Interviewer: This site on the Activator of Hsp90 ATPase homologue 1/2-like C-terminal domain-containing protein from Bacilli mixes aromatic rings with charged side chains. How does a 65-residue minibinder cover the rings while giving the charges partners or access to water?

The target is: MLATIKKLNDVPVAVFEREMKHSPKEVWDYLTENDKLKQWFSELEVKSLEKGGHILFDFQDGNYEKMEILDVKMEEVLEFVWPPKNTVRFELNDKDGHCQLIFKQFLYEITEHTAKDLAGWHVCLQVIETLLNGEEVKDRKASWERVYPKYVEVVKPYLTASI

The starting binder is: MRRMTDAEARDAAAYLLENDEDFAAAYREARRRRGPLTVRQLRRLLIKWPLEKYGPVPYVLDLVR

Designer: Every structure and outcome here is predicted, and none is measured. Each variant is built on and compared with the parent, the best design so far. Residues belong to the binder unless I assign them to the target.

Interviewer: P56, in a loop, rests against target F41, W82, D117, G120 and W121. Sort P56->I into one of three bins: stronger binder, weaker binder, or no change.

Designer: Much weaker, by prediction, with no reliable bound arrangement. Proline's compact ring restrains the backbone, and branched isoleucine probably cannot reproduce its fit among those aromatics.

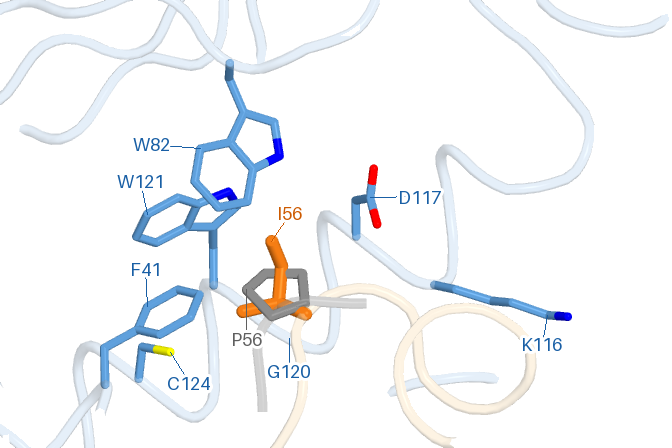
P56->I, with the old side chain gray, the new one orange, and target residues including F41, W82 and W121 blue. Dashes in these pictures mark polar contacts in a single prediction; only those that persist from model to model count as bonds in the text.

Interviewer: K53, in helix 3, only grazes target K116 and W144. Would K53->E be worth keeping?

Designer: No, predicted binding declines sharply, and the binder's placement becomes uncertain. Such light contacts don't explain the loss.

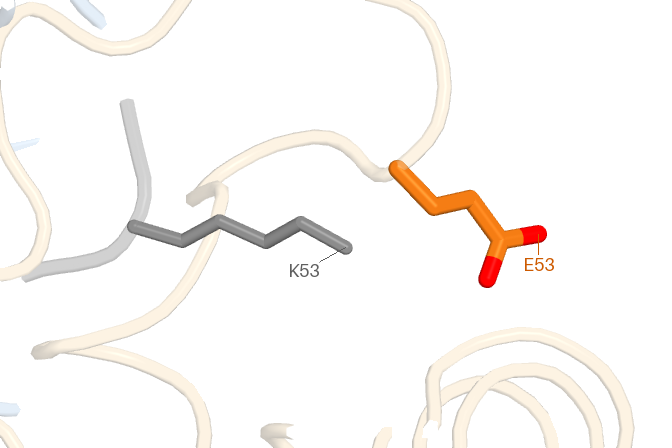
K53->E laid onto the parent's pose, with no target residue close enough to draw.

Interviewer: Y54 lies against target K141 and W144, with a backbone hydrogen bond to the latter. Is Y54->D a help, a hindrance, or neither?

Designer: A major hindrance in the prediction, leaving no dependable complex. Short, charged aspartate presumably cannot replace the ring's broad packing surface.

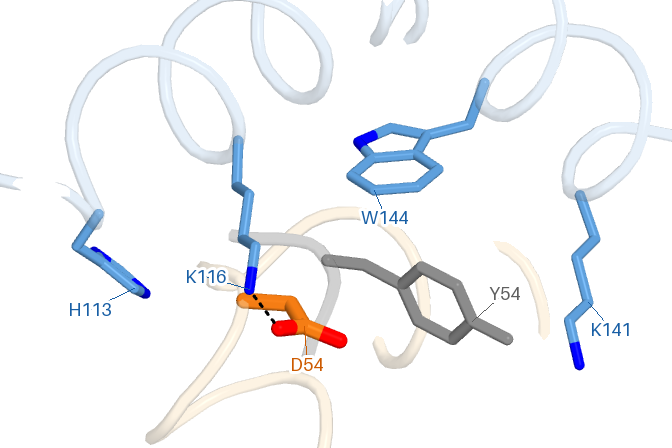
Y54->D beside target H113, K116, K141 and W144.

Interviewer: R40 touches target D61 and hydrogen-bonds to its backbone, G55 brushes target H113, K116 and D117, and P58 leans on target R140. Which bin takes R40->Y, G55->Y and P58->A together?

Designer: Far weaker predicted binding, without a settled placement. Replacing both glycine and proline may distort the loop, but I can't single out one change.

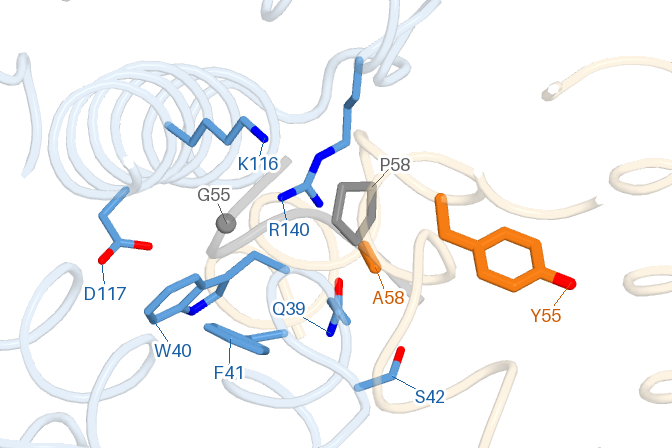
G55->Y and P58->A laid onto the parent's pose, near target F41, K116, D117 and R140.

Interviewer: R44 meets target F59 and forms a salt bridge with target D61. Y59 touches target S42 and hydrogen-bonds to target Q60, while L63 skims target K141. Are R44->M, Y59->K and L63->V worth adopting?

Designer: No, computed binding falls steeply, and no clear interface emerges. Removing the groups behind a salt bridge and a hydrogen bond could explain it, though their shares are unknown.

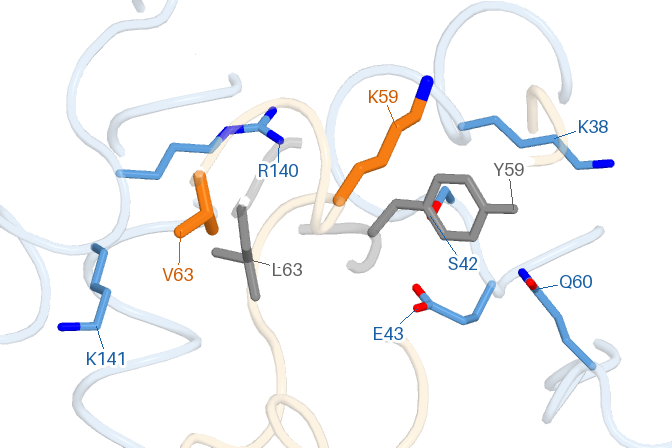
Y59->K and L63->V near target S42, E43, Q60 and K141.

Interviewer: Back to R40 and its hydrogen bond to the backbone of target D61. Your verdict on R40->F alone?

Designer: Neither help nor hindrance, really, as modelled. Phenylalanine still lies against target D61, suggesting the hydrogen bond is dispensable. The parent keeps R40.

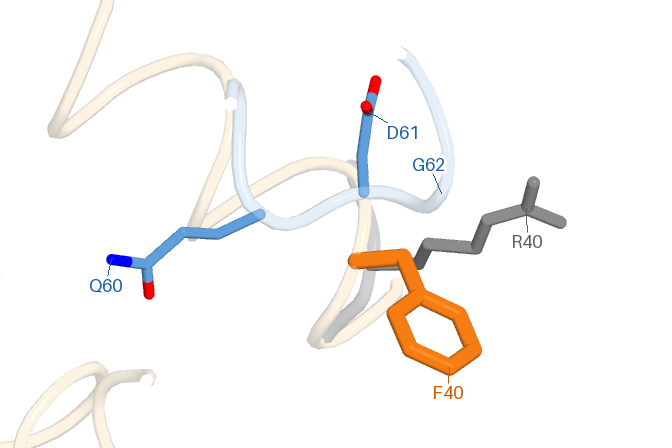
R40->F beside target Q60, D61 and G62.

Interviewer: M1, at the binder's tip, rests on target D58. Is M1->G stronger, weaker or unchanged?

Designer: Stronger, by prediction, and it becomes the parent. G1 only brushes target K38, S42 and E45, but R3 gains a hydrogen bond to target Y64, and D62 a salt bridge with target R140. A smaller tip may let the binder settle better.

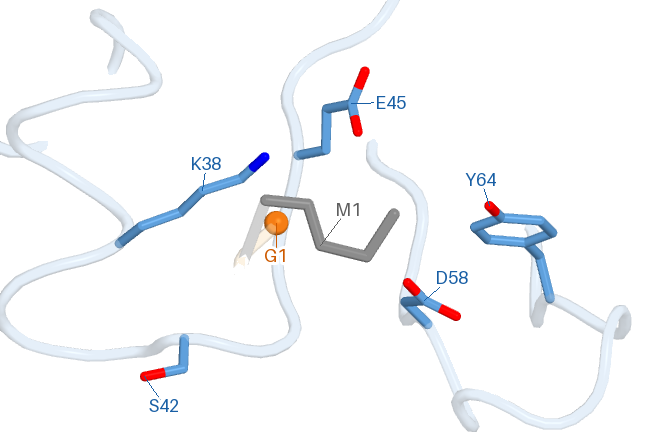
M1->G with target K38, S42, E45, D58 and Y64.

Interviewer: Besides those new bonds, R3 pairs with target D58 and touches target Q60. L51 meets target F57 and makes a backbone hydrogen bond to target H113. Would you keep R3->Q, L51->F and D62->L?

Designer: No, predicted binding declines, and the binder sits differently. Q3 hydrogen-bonds to the backbone of target Q60, F51 meets target F57, F59, E65 and P83, and L62 meets target G120, V123 and R140. The added packing apparently fails to repay the lost salt bridges and hydrogen bonds.

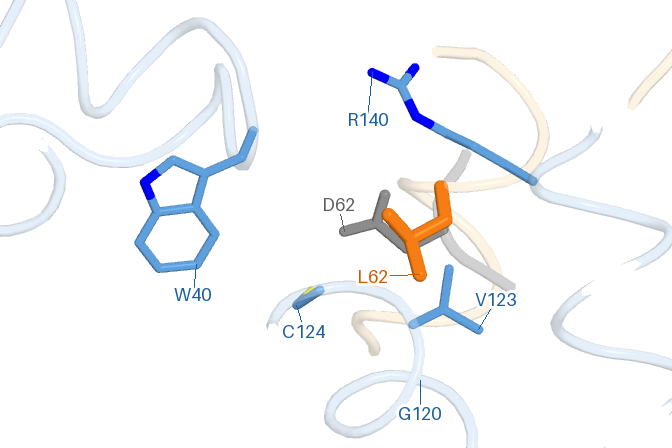
D62->L near target G120, V123 and R140, with the parent laid onto the variant's pose.

Interviewer: P58 sits in the loop against target R140. Does P58->M help or hinder?

Designer: It hinders greatly in the prediction, with no trustworthy placement. In this parent, proline may support a loop shape that methionine doesn't hold.

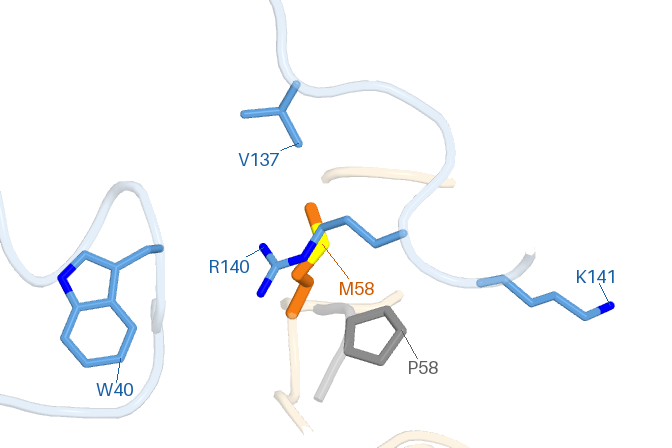
P58->M laid onto the parent's pose, near target W40, V137, R140 and K141.

Interviewer: Along helix 3, R44 contacts target F59 and D61, L51 target F57 and H113, and Y54 target K141 and W144. How do you sort R44->A, L51->V and Y54->K?

Designer: As a much weaker predicted binder, with no convincing complex. The losses of charge pairing and packing along the helix may add up.

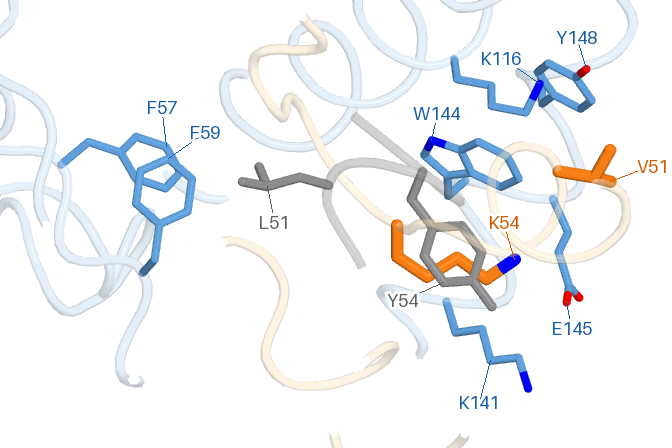
Y54->K and L51->V near target F57, F59, K141 and W144.

Interviewer: P56 nestles among target F41, W82 and W121. Is P56->M worth keeping?

Designer: No, expected binding drops heavily, and the interface is unresolved. Methionine is hydrophobic, like isoleucine, so greasiness alone seems insufficient here.

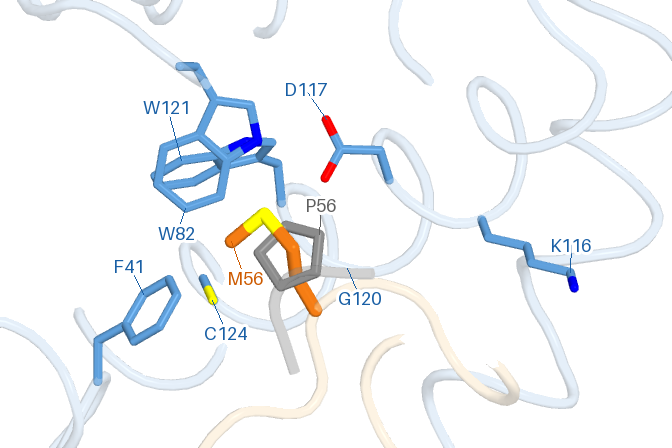
P56->M among target F41, W82, G120 and W121.

Interviewer: G1 lightly touches the target, R2 makes a backbone hydrogen bond to target Q60, and P56 occupies that aromatic pocket. Your verdict on G1->M, R2->A and P56->H?

Designer: A large predicted hindrance, with no secure fit. Polar histidine may suit the pocket poorly, but this variant also reverses the helpful glycine change, so the causes are entangled.

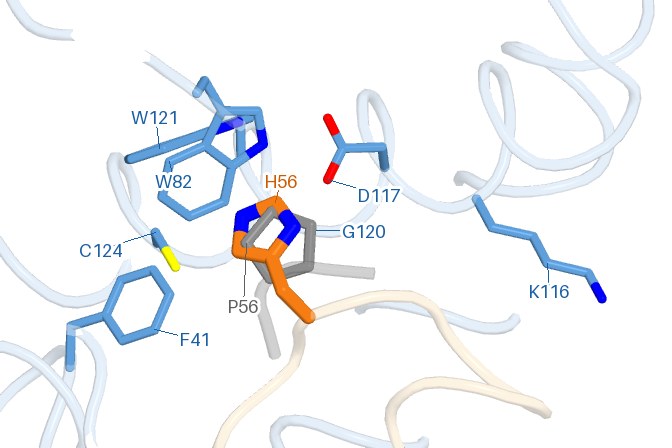
P56->H among target F41, W82, D117 and W121.

Interviewer: Y54 lays its ring against target K141 and W144. Which bin for Y54->W?

Designer: Weaker, as computed. Tryptophan keeps both contacts and the backbone hydrogen bond, and K48 gains packing against target F59. The contacts don't explain the decline, though the larger ring may fit less comfortably.

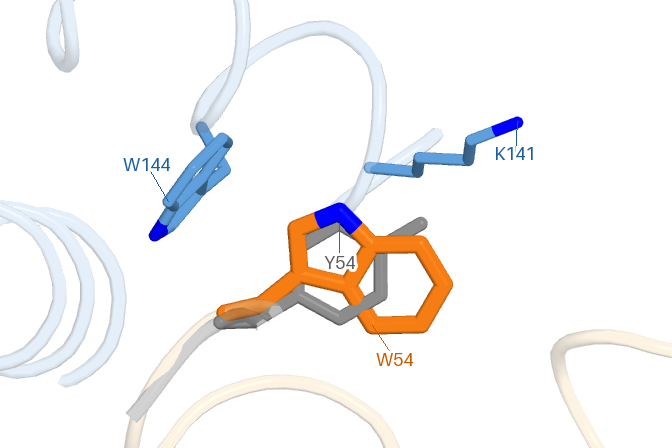
Y54->W beside target K141 and W144.

Interviewer: G1 skims target K38, S42 and E45, E52 has a backbone hydrogen bond to target H113, and P58 meets target R140. Would you adopt G1->A, E52->K and P58->H?

Designer: No, modelled binding is far poorer, with no reliable arrangement to inspect. Charge reversal or an altered loop could contribute, but neither is isolated.

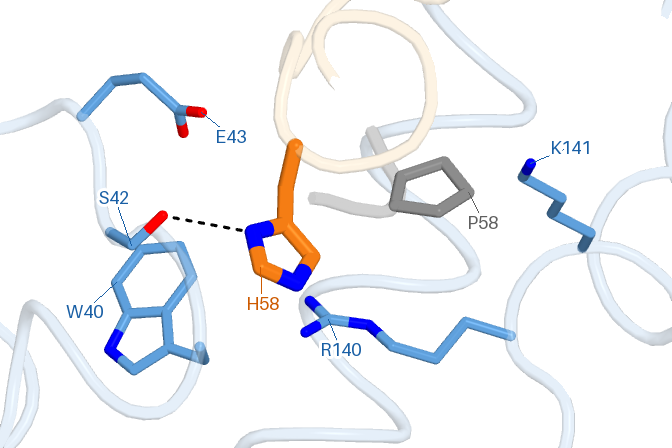
P58->H near target W40, S42, R140 and K141.

Interviewer: R44 lies against target F59 and pairs with target D61. Is R44->Q a help, a hindrance, or neither?

Designer: A severe hindrance, by prediction. Glutamine touches and hydrogen-bonds to target D61, while K48 takes up contact with target F59. A neutral hydrogen bond seems a poor substitute for arginine's charge and reach.

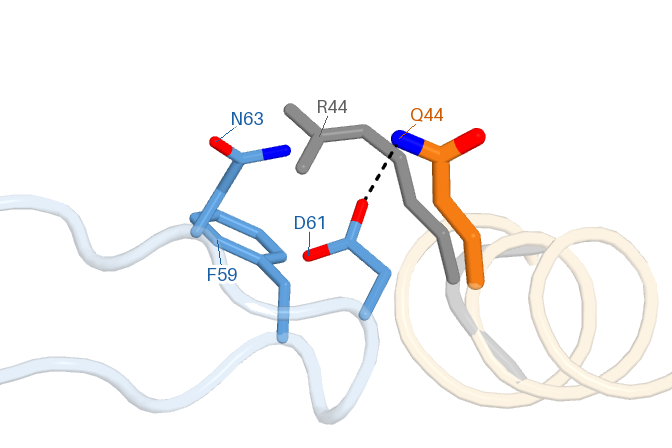
R44->Q beside target F59, D61 and N63.

Interviewer: Return to Y54, against target K141 and W144. Where does Y54->R fall?

Designer: Among the much weaker predicted binders, its placement uncertain. Positive charge near target K141 may be unwelcome, but aspartate and tryptophan also lose, pointing to tyrosine's particular size and shape.

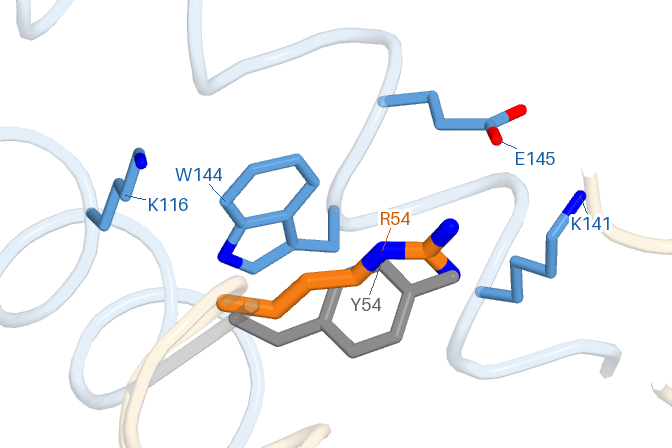
Y54->R near target K116, K141, W144 and E145.

Interviewer: M4 makes a backbone hydrogen bond to target Q60, P56 sits in the aromatic pocket, and L63 grazes target K141. Are M4->K, P56->F and L63->V worth keeping?

Designer: No, predicted binding falls a long way, without a well-defined complex. Phenylalanine may crowd the pocket or reshape the loop, although the accompanying changes could matter too.

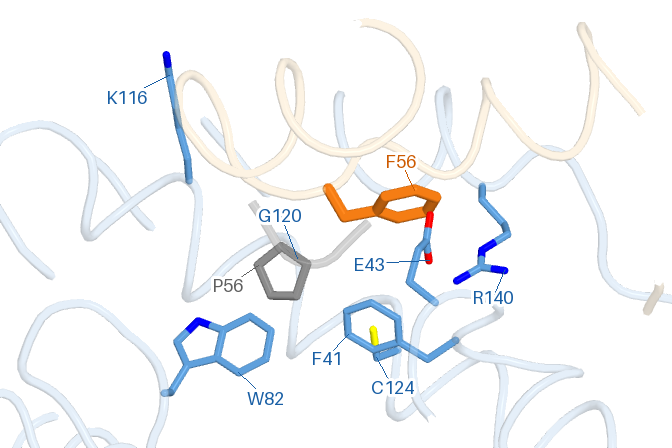
P56->F laid onto the parent's pose, near target F41, W82, G120 and C124.

Interviewer: D6, in helix 1, has no steady target contact. V57 brushes target F41 and R140, and P58 rests on the latter. Your verdict on D6->E, V57->G and P58->M?

Designer: A large help in the prediction, and all three are carried forward. G57 makes a backbone hydrogen bond to target R140, and M58 spreads across target R140, K141 and W144. K48 gains contact with target F59, while D62 loses its salt bridge to target R140. Since P58->M alone does badly, glycine may free the loop to position methionine, though a contribution from D6->E isn't excluded.

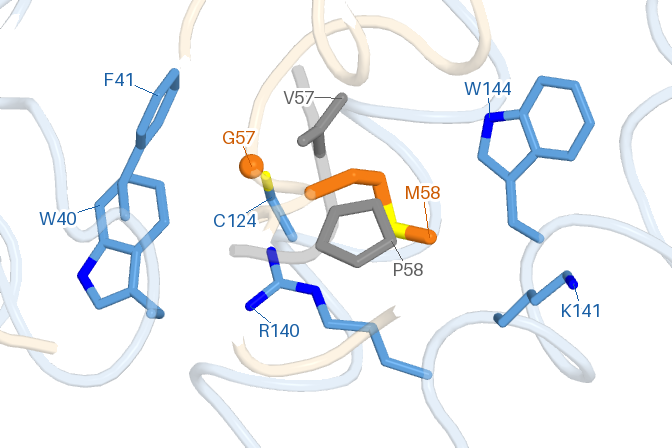
P58->M and V57->G near target F41, R140, K141 and W144.

Interviewer: Which design comes out best overall?

Designer: That one, carrying M1->G, D6->E, V57->G and P58->M. It has a confidently modelled interface and is predicted to bind far better than the start.

Its sequence is: GRRMTEAEARDAAAYLLENDEDFAAAYREARRRRGPLTVRQLRRLLIKWPLEKYGPGMYVLDLVR

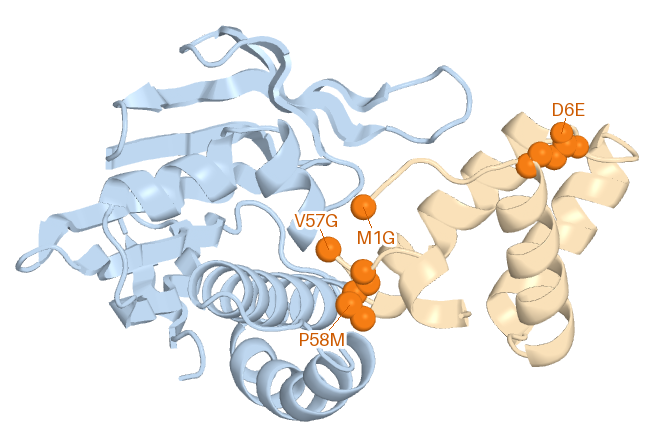
The whole final complex, with the target pale blue, the binder pale orange, and side chains that differ from the start as orange spheres.

Interviewer: What does this target want from a binder?

Designer: The predictions favor compact proline at 56 among target F41, W82 and W121, tyrosine at 54 against target W144, and positively charged arginine at 44 paired with target D61. They also favor glycine at 1, and flexible glycine at 57 beside a long, nonpolar methionine at 58, a pairing seen only alongside E6.

Hydrophobic I47 and L51 cover the patch around target F57, while R3, M4, R43 and Y59 gather around target Q60, though no variant isolates their contributions. Position 40 accepts either arginine or phenylalanine.

The predictions argue against replacing P56, putting charge or a larger ring at 54, neutralizing R44, reversing the charge of K53, or introducing M58 on its own.